Designing an antibody Fv against profilin-1B

The site on Acanthamoeba castellanii profilin-1B poses a mixed chemical problem. It brings together both ends of the chain, where aromatic rings lie among amides, a lysine and exposed backbone. A binder has to cover greasy surface while compensating polar groups for the water they lose.

Target sequence: SWQTYVDTNLVGTGAVTQAAILGLDGNTWATSAGFAVTPAQGTTLAGAFNNADAIRAGGFDLAGVHYVTLRADDRSIYGKKGAAGVITVKTSKAILVGVYNEKIQPGTAANVVEKLADYLIGQGF

Starting Fv: VH: QVQLVQSGAEVKKPGASVKVSCKAFGYTFTDAVIHWVRQAPGQGLEWVGWINPDNGKTNYAQKFQGRVTMTRDTSISTAYMELSRLRSDDTAVYYCARLRMETMALDIWGQGTMVTVSS VL: DIQMTQSPSSVSASVGDRVTIACRASESIGNYLNWYQQRPGKAPQLLIYAASSLHSGVPSRFSGSGSGTDFTLTINSLQPEDFATYYCQQSYRGRHTFGGGTKLEIK

Here is the predicted structure of the unmutated complex.
């Protein structure tokens, strides 16, 4: 299930504290407990993979937290809030979201989320 | 409701080619990957490869590189596997199966197509 | 390619028994391990995906465990309809591989 990816391959690694998988329309397919990306937030994030100008200028919100955009391209959008942050990565079928706190190095979180994306892509997705 | 229906049994001589079809019903054909798996009589399952119907990308088992070609026709929701330069040890039932990203597992299988290679 | 080794190759058991089947991967595959059941003359059917997740409609007497290289399929309270051959499969690499199968015979 989609929830297995969230619980085992994302949160279960210890490299992210909250995670979700969204469809390319921005709707949530699975999420960790207490992590709620709204439909409007998901739609904004999904659109930003095609045109990131607005989020580069103004940042973006996910689940009640505002992030300053650190990186944005057609595959990956990273945001920061102090020492915490969020890693988002798009495949041809889904958007992976992983949140890290100040106790986790940003590169550790990025590696886990990007690795899952690489796996999905390598399986033909 | 969801099913994969394969073409009928084939008898071929060594050196010939065979093309097996796999028609999908009851789901959006481009949302899942089609895998091909064969089983020689009395033997286990052997993975042949996959095709992504959305973009036509393929991945083949090393053993079949250069002899297998997987294609699809999205207008009729059908995947194909062609195996060339047939030998007697290619005699097997050939299955197509659906793999969804949600499970990364083969959740729907076709009924199988017996391919017999004999002189 | 990743080699998948199943043991035993066959097992005889009685209705009501608990049966375990082992599967070992030649390198770590995380939890990307699936189990299939094949009854004689039929196509395989998915039992377990992601090492331990039960596929829809599969009886709860089936369970899977393990991660990394060592995995186990367990059938609690064996039923007559469980007479079949069982295969593990890695989906970790883009080139998938199956185990050799375990034939379960009912005494």
């Amino acid at each position: 299930s989609w929830q297995t990816y969230v619980d085992t391959n994302l949160v279960g690694t210890g490299a992210v504290t909250q995670a979700a998988i969204l469809g390319l329309d921005g709707n949530t397919w699975a999420t960790s407990a207490g992590f709620a990306v709204t439909p409007a937030q998901g739609t904004t994030l999904a659109g930003a993979f095609n045109n990131a100008d607005a989020i580069r200028a103004g940042g973006f919100d996910l689940a009640g937290v505002h992030y300053v955009t650190l990186r944005a391209d057609d595959r990956s959008i990273y945001g920061k809030k102090g020492a915490a942050g969020v890693i988002t990565v798009k495949t041809s079928k889904a958007i992976l979201v992983g949140v890290y706190n100040e106790k986790i190095q940003p590169g550790t979180a990025a590696n886990v989320v990007e690795k899952l994306a690489d796996y999905l892509i390598g399986q033909g997705f | 409701q969801v099913q994969l229906v394969q073409s009928g049994a084939e008898v071929k001589k060594p050196g010939a080619s065979v093309k097996v079809s796999c028609k999908a019903f009851g789901y959006t054909f481009t949302d899942a990957v089609i895998h091909w798996v064969r089983q020689a009589p009395g033997q286990g399952l052997e993975w042949v490869g996959w095709i992504n119907p959305d973009n036509g990308k393929t991945n083949y088992a090393q053993k079949f590189q250069g002899r297998v070609t997987m294609t699809r026709d999205t207008s009729i929701s059908t995947a194909y596997m062609e195996l060339s330069r047939l030998r007697s040890d290619d005699t097997a039932v050939y299955y197509c199966a659906r793999l969804r990203m949600e499970t990364m597992a083969l959740d729907i299988w076709g009924q199988g197509t017996m391919v017999t290679v004999s002189s | 390619d990743i080699q998948m080794t199943q043991s035993p190759s066959s097992v005889s058991a009685s209705v009501g028994d608990r049966v375990t089947i082992a599967c070992r991967a030649s390198e770590s595959i995380g939890n990307y391990l699936n189990w299939y059941q094949q009854r004689p003359g039929k196509a395989p059917q998915l039992l377990i995906y992601a090492a331990s997740s039960l596929h829809s409609g599969v009886p709860s007497r089936f369970s899977g465990s393990g991660s990394g290289t060592d995995f186990t399929l367990t059938i609690n309270s064996l039923q007559p309809e469980d007479f079949a051959t069982y295969y593990c499969q890695q989906s970790y690499r883009g080139r998938h591989t199956f185990g050799g199968g375990t034939k379960l015979e009912i005494k």

Numbering is sequential along each chain. Binder residues are marked heavy-chain or light-chain, and each round makes replacements in the template, the best design so far. Every structure and outcome here is a computed prediction, not a laboratory measurement.

Round 1. Is there any binding benefit from heavy-chain L99A? Prediction: None, it is a liability. In CDR-H3, the leucine rests against target F125, which alanine hardly reaches. Lost hydrophobic cover is a likely cause, although heavy-chain D31 also loses its salt bridge to target K93. New contacts with target L120 and N9 apparently do not compensate.

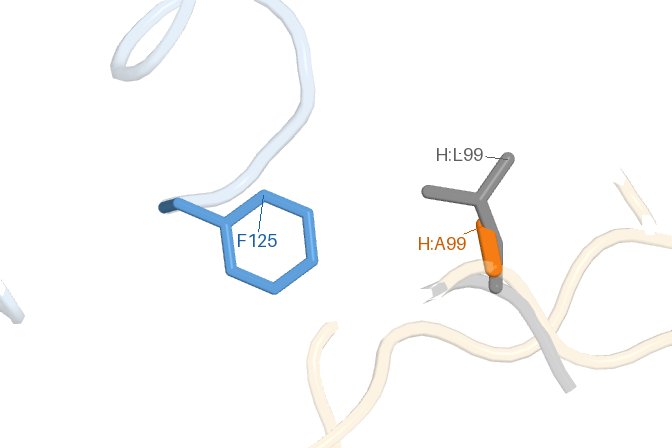
Heavy-chain L99A beside target F125, with the old side chain gray, the new one orange and the target blue. In every panel, a dashed line is a polar contact in that particular model; only those that persist from model to model count as bonds in the text.

Round 2. Up, down or flat: how does light-chain Y49L affect binding? Prediction: Flat. The framework tyrosine lies against target S1 and hydrogen-bonds to its backbone, whereas leucine makes no lasting contact. These interactions seem dispensable, but with no gain the template stays.

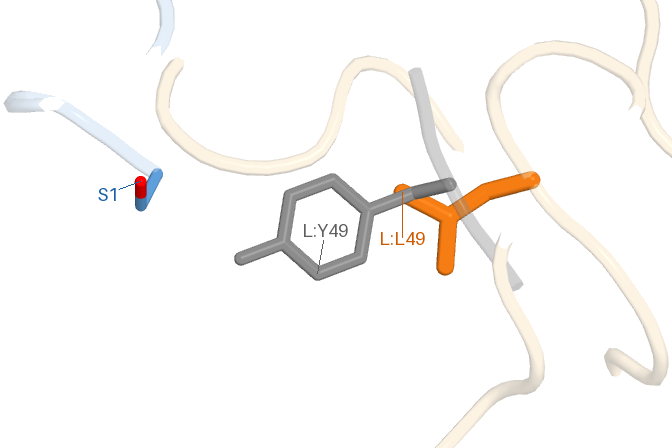
Light-chain Y49L beside target S1.

Round 3. Does heavy-chain M104Y weaken the interaction? Prediction: Yes, greatly. This CDR-H3 methionine fits among target Y119, Q123 and F125. With tyrosine, the complex cannot be modelled reliably, so there are no new contacts to interpret. A rigid ring may not fit where a flexible chain does.

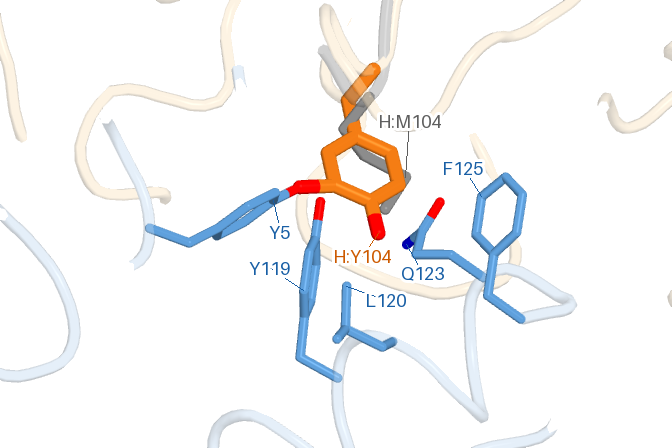
Heavy-chain M104Y with target Y5, Y119, L120, Q123 and F125.

Round 4. What does light-chain H96N do to complex formation? Prediction: It is disfavoured. The CDR-L3 histidine hydrogen-bonds to target Q123, but the shorter asparagine only grazes it. Backbone bonds from light-chain S91 to target Y119 and light-chain R93 to target Q123 also vanish, suggesting that a whole network loosens despite gains at target G122 and K93.

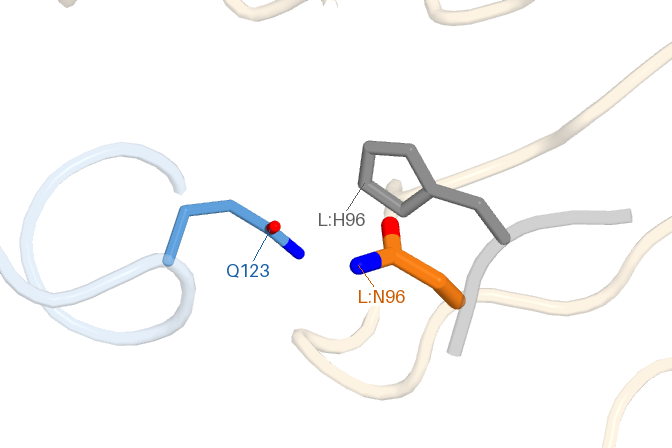
Light-chain H96N beside target Q123.

Round 5. If built, would heavy-chain E102R beat the template at binding? Prediction: Probably not; they would be even. Both CDR-H3 residues touch target W2 and form a backbone-to-backbone hydrogen bond with target S1, though arginine loses the packing against that serine. Reliance on backbone may explain why reversing the charge is tolerated.

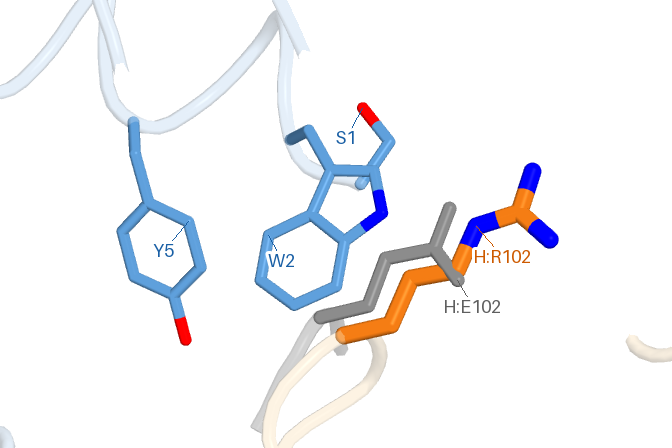
Heavy-chain E102R with target S1, W2 and Y5.

Round 6. Is the light-chain G94S variant going to bind worse? Prediction: No, slightly better. Glycine in CDR-L3 scarcely meets target G122 and Q123, while serine hydrogen-bonds to the G122 backbone. Satisfying a polar group at the end of the helix plausibly supplies the gain. The replacement joins the template.

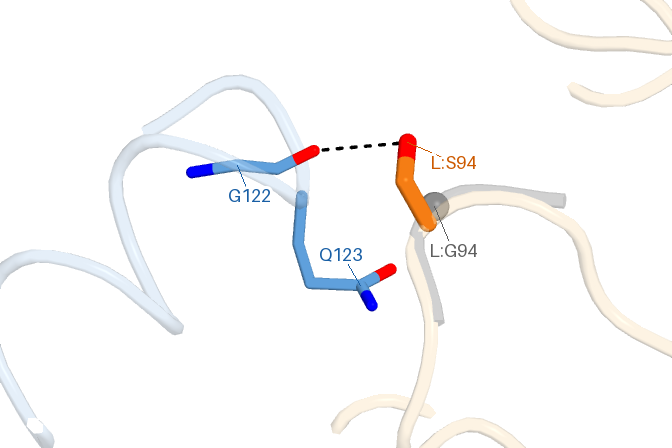
Light-chain G94S with target G122 and Q123.

Round 7. Is there any binding benefit from heavy-chain M101E with light-chain Y32F and S91N? Prediction: No benefit, no harm. In CDR-H3, glutamate keeps methionine's contacts with target W2, Y5, L120 and F125, loses W29 and K93, and hydrogen-bonds to T91. In CDR-L1, phenylalanine still meets target Y119 but lacks the hydroxyl to bond to N9. The CDR-L3 asparagine preserves backbone bonds to target Y119 and Q123. Gains and losses may cancel, and the template stays.

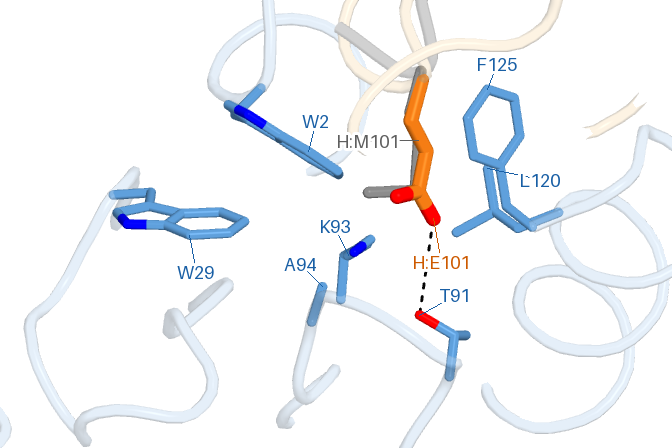
Heavy-chain M101E with target residues including W2, T91, L120 and F125.

Round 8. Up, down or flat: how do heavy-chain N52Y, D54E and E102S together affect binding? Prediction: Flat. In CDR-H2, tyrosine trades a hydrogen bond to the target G124 backbone for packing against G124 and F125, while glutamate keeps the salt bridge to target K93. Serine retains the backbone bond to target S1. Most interactions are preserved or exchanged, which may explain the tie.

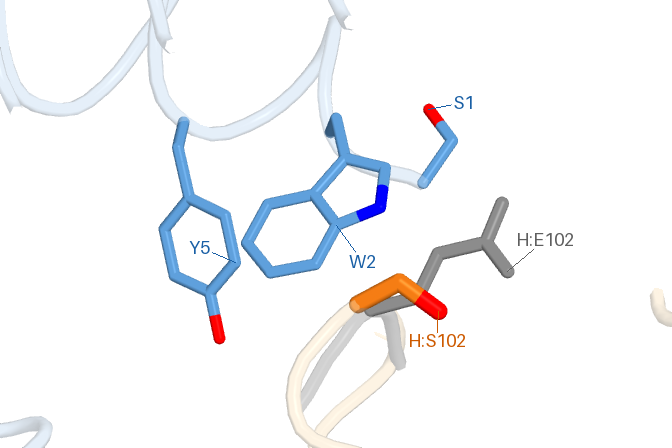
Heavy-chain E102S with target S1, W2 and Y5.

Round 9. Do heavy-chain L99A and M101A with light-chain N31S weaken the interaction? Prediction: Yes, slightly. Heavy-chain A99 again falls short of target F125, and heavy-chain A101 keeps target W2, Y5 and F125 but gives up W29, K93 and L120. The CDR-L1 serine loses only marginal contacts. Both salt bridges to target K93 also disappear, and this round cannot separate the three replacements' effects.

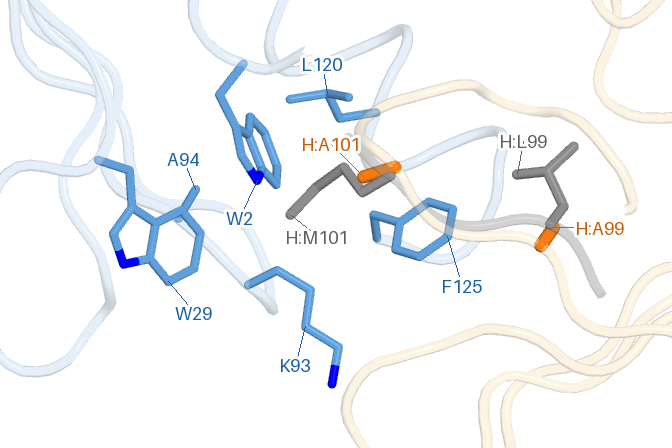
Heavy-chain M101A and L99A with target residues including W2, K93, L120 and F125.

Round 10. What does heavy-chain D54W do to complex formation? Prediction: It is disfavoured. Aspartate pairs with the positive charge of target K93, whereas tryptophan only brushes S92 and K93. Since glutamate is tolerated in round 8, an acid seems to suit this spot better than a bulky neutral ring.

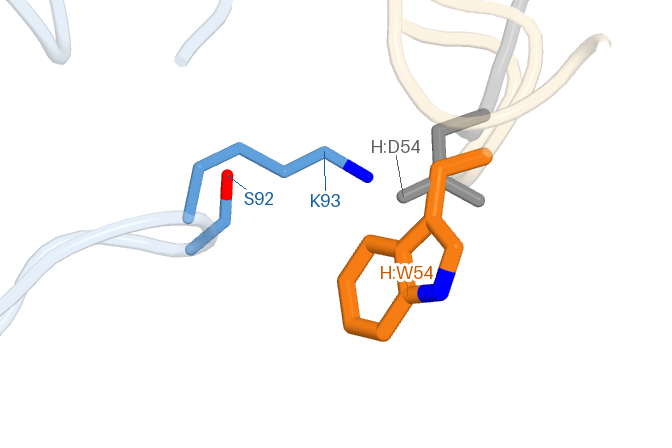
Heavy-chain D54W with target S92 and K93.

Round 11. If built, would heavy-chain R100M beat the template at binding? Prediction: Probably not; it would fall slightly short. Neither residue at this CDR-H3 position makes more than glancing contact with target F125. The effect may be indirect, as heavy-chain D31 loses its salt bridge to target K93.

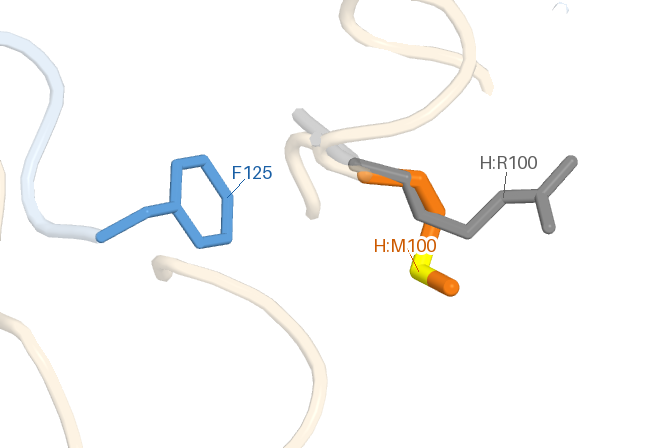
Heavy-chain R100M beside target F125.

Round 12. Is the variant with light-chain N31Y, Y32M and H96Y going to bind worse? Prediction: No, about equally. Light-chain Y31 turns faint contact with target T4, T8 and N9 into packing and a hydrogen bond to N9. Methionine loses its predecessor's bond to target N9 but stays against Y119. Light-chain Y96 keeps the bond to target Q123 and adds packing. This looks like an equivalent arrangement, and it is not carried forward.

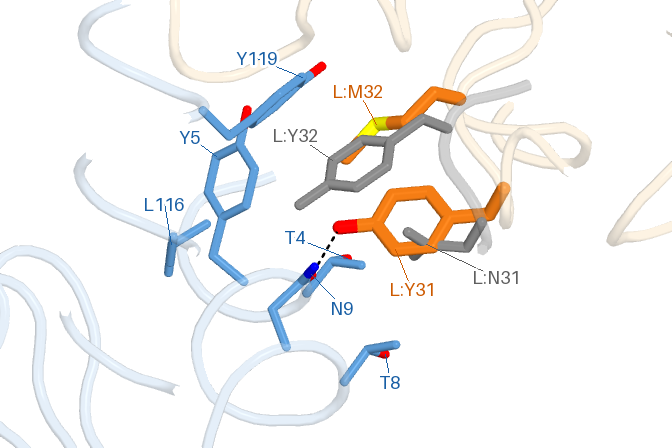
Light-chain N31Y and Y32M with target residues including T4, T8, N9 and Y119.

Round 13. Is there any binding benefit from heavy-chain M101A alone? Prediction: Yes, a slight one. Alanine retains the backbone bond to target Y5 and packing against W2 and F125, while shedding W29, K93 and L120. Fewer contacts do not explain a gain, though alanine may cost less to immobilize. The replacement enters the template, and it suggests that heavy-chain L99A is the likelier burden in round 9.

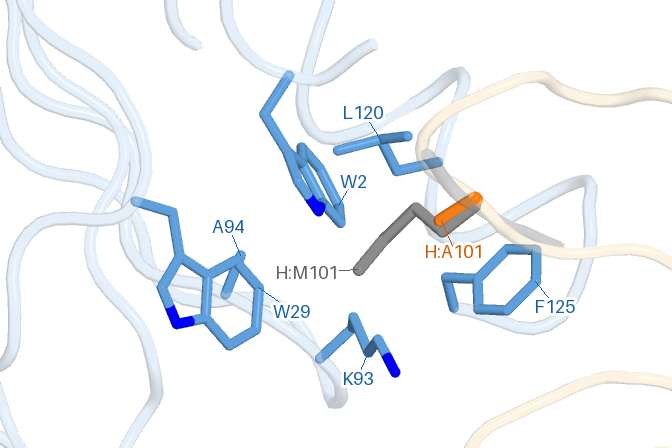
Heavy-chain M101A with target residues including W2, W29, L120 and F125.

Round 14. Up, down or flat: how does heavy-chain R100Y affect binding? Prediction: Down. Tyrosine, like arginine, only skims target F125, and heavy-chain E102 even gains a hydrogen bond to target W2, so the contacts leave the drop unexplained. Taken with round 11, it hints that arginine contributes through charge or loop shape.

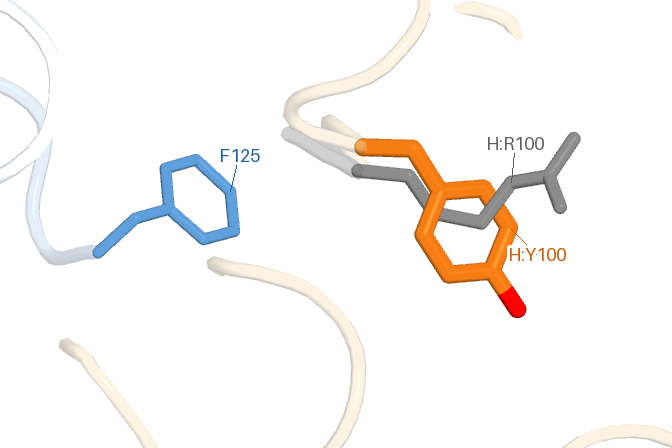
Heavy-chain R100Y beside target F125.

Round 15. Do heavy-chain A32D and V33N with light-chain S91A weaken the interaction? Prediction: No, the interaction tightens. In CDR-H1, valine simply rests on target G124 and F125, whereas asparagine keeps F125 and hydrogen-bonds to the target Q123 backbone. Aspartate swaps a faint contact with target F125 for one with K93, whose charge it complements. Light-chain A91 preserves the backbone bonds to target Y119 and Q123, and heavy-chain E102 gains a bond to target W2. Better polar matching may be responsible, but no replacement can be credited alone. All three join the template.

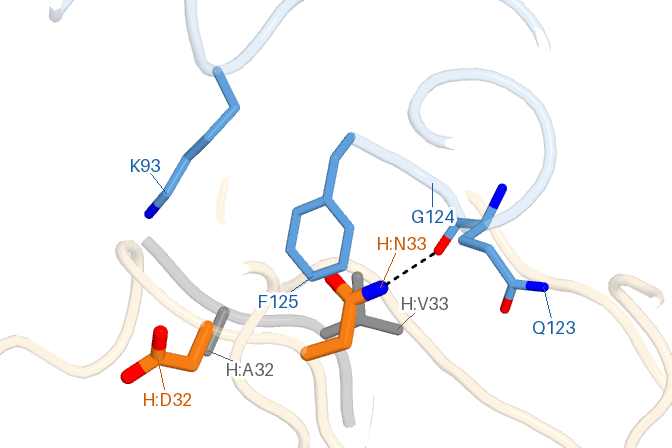
Heavy-chain V33N and A32D with target K93, Q123, G124 and F125.

Round 16. What do heavy-chain A101I, E102S and M104W do to complex formation? Prediction: It is strongly disfavoured. In the template, these CDR-H3 residues reach from target S1 and W2 across to Y119, Q123 and F125, but the variant yields no trustworthy placement. Round 3 makes the bulky tryptophan a suspect, although its effect is not isolated.

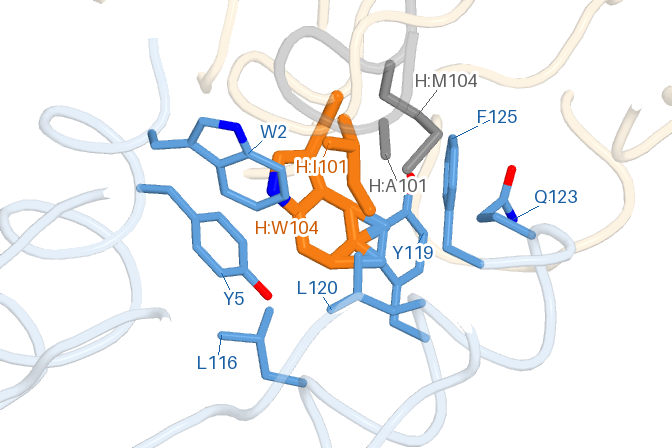
Heavy-chain M104W and A101I with target residues including W2, Y119, Q123 and F125.

The best design comes from round 15 and is predicted to bind far better than the start, with a confidently modelled interface. It carries heavy-chain A32D, V33N and M101A and light-chain S91A and G94S.

Final Fv: VH: QVQLVQSGAEVKKPGASVKVSCKAFGYTFTDDNIHWVRQAPGQGLEWVGWINPDNGKTNYAQKFQGRVTMTRDTSISTAYMELSRLRSDDTAVYYCARLRAETMALDIWGQGTMVTVSS VL: DIQMTQSPSSVSASVGDRVTIACRASESIGNYLNWYQQRPGKAPQLLIYAASSLHSGVPSRFSGSGSGTDFTLTINSLQPEDFATYYCQQAYRSRHTFGGGTKLEIK

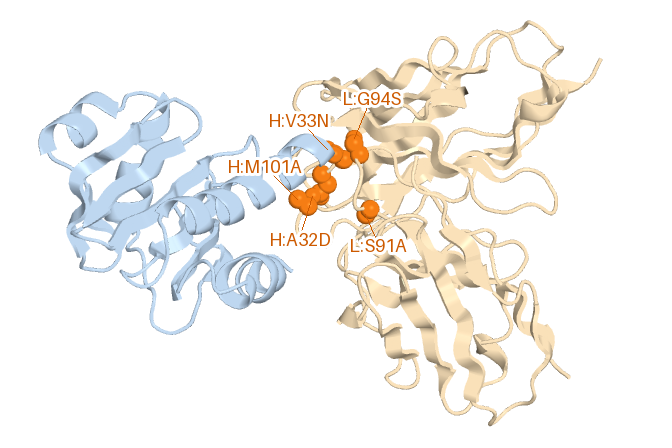
The final complex, with the target pale blue, the binder pale orange and side chains that differ from the start as orange spheres.

The predictions favour a binder that covers target F125 and Y119 with aliphatic side chains and surrounds the neighbouring helix end with hydrogen bonds. Heavy-chain L99 and M104 supply that cover. The bonds come from light-chain S94, the CDR-L3 backbone, heavy-chain N33 (tested only in combination) and a light-chain residue 96 long enough to reach target Q123, such as histidine. Where the backbone does the bonding, at heavy-chain 101 and 102 and light-chain 91, side chains can vary, with alanine slightly preferred at heavy-chain 101.

The predictions also favour keeping heavy-chain R100 and an acid at heavy-chain 54, although the latter's salt bridge is absent from the final model. They argue against shortening heavy-chain L99 or light-chain H96, and against aromatic bulk at heavy-chain 54, 100 and, above all, 104.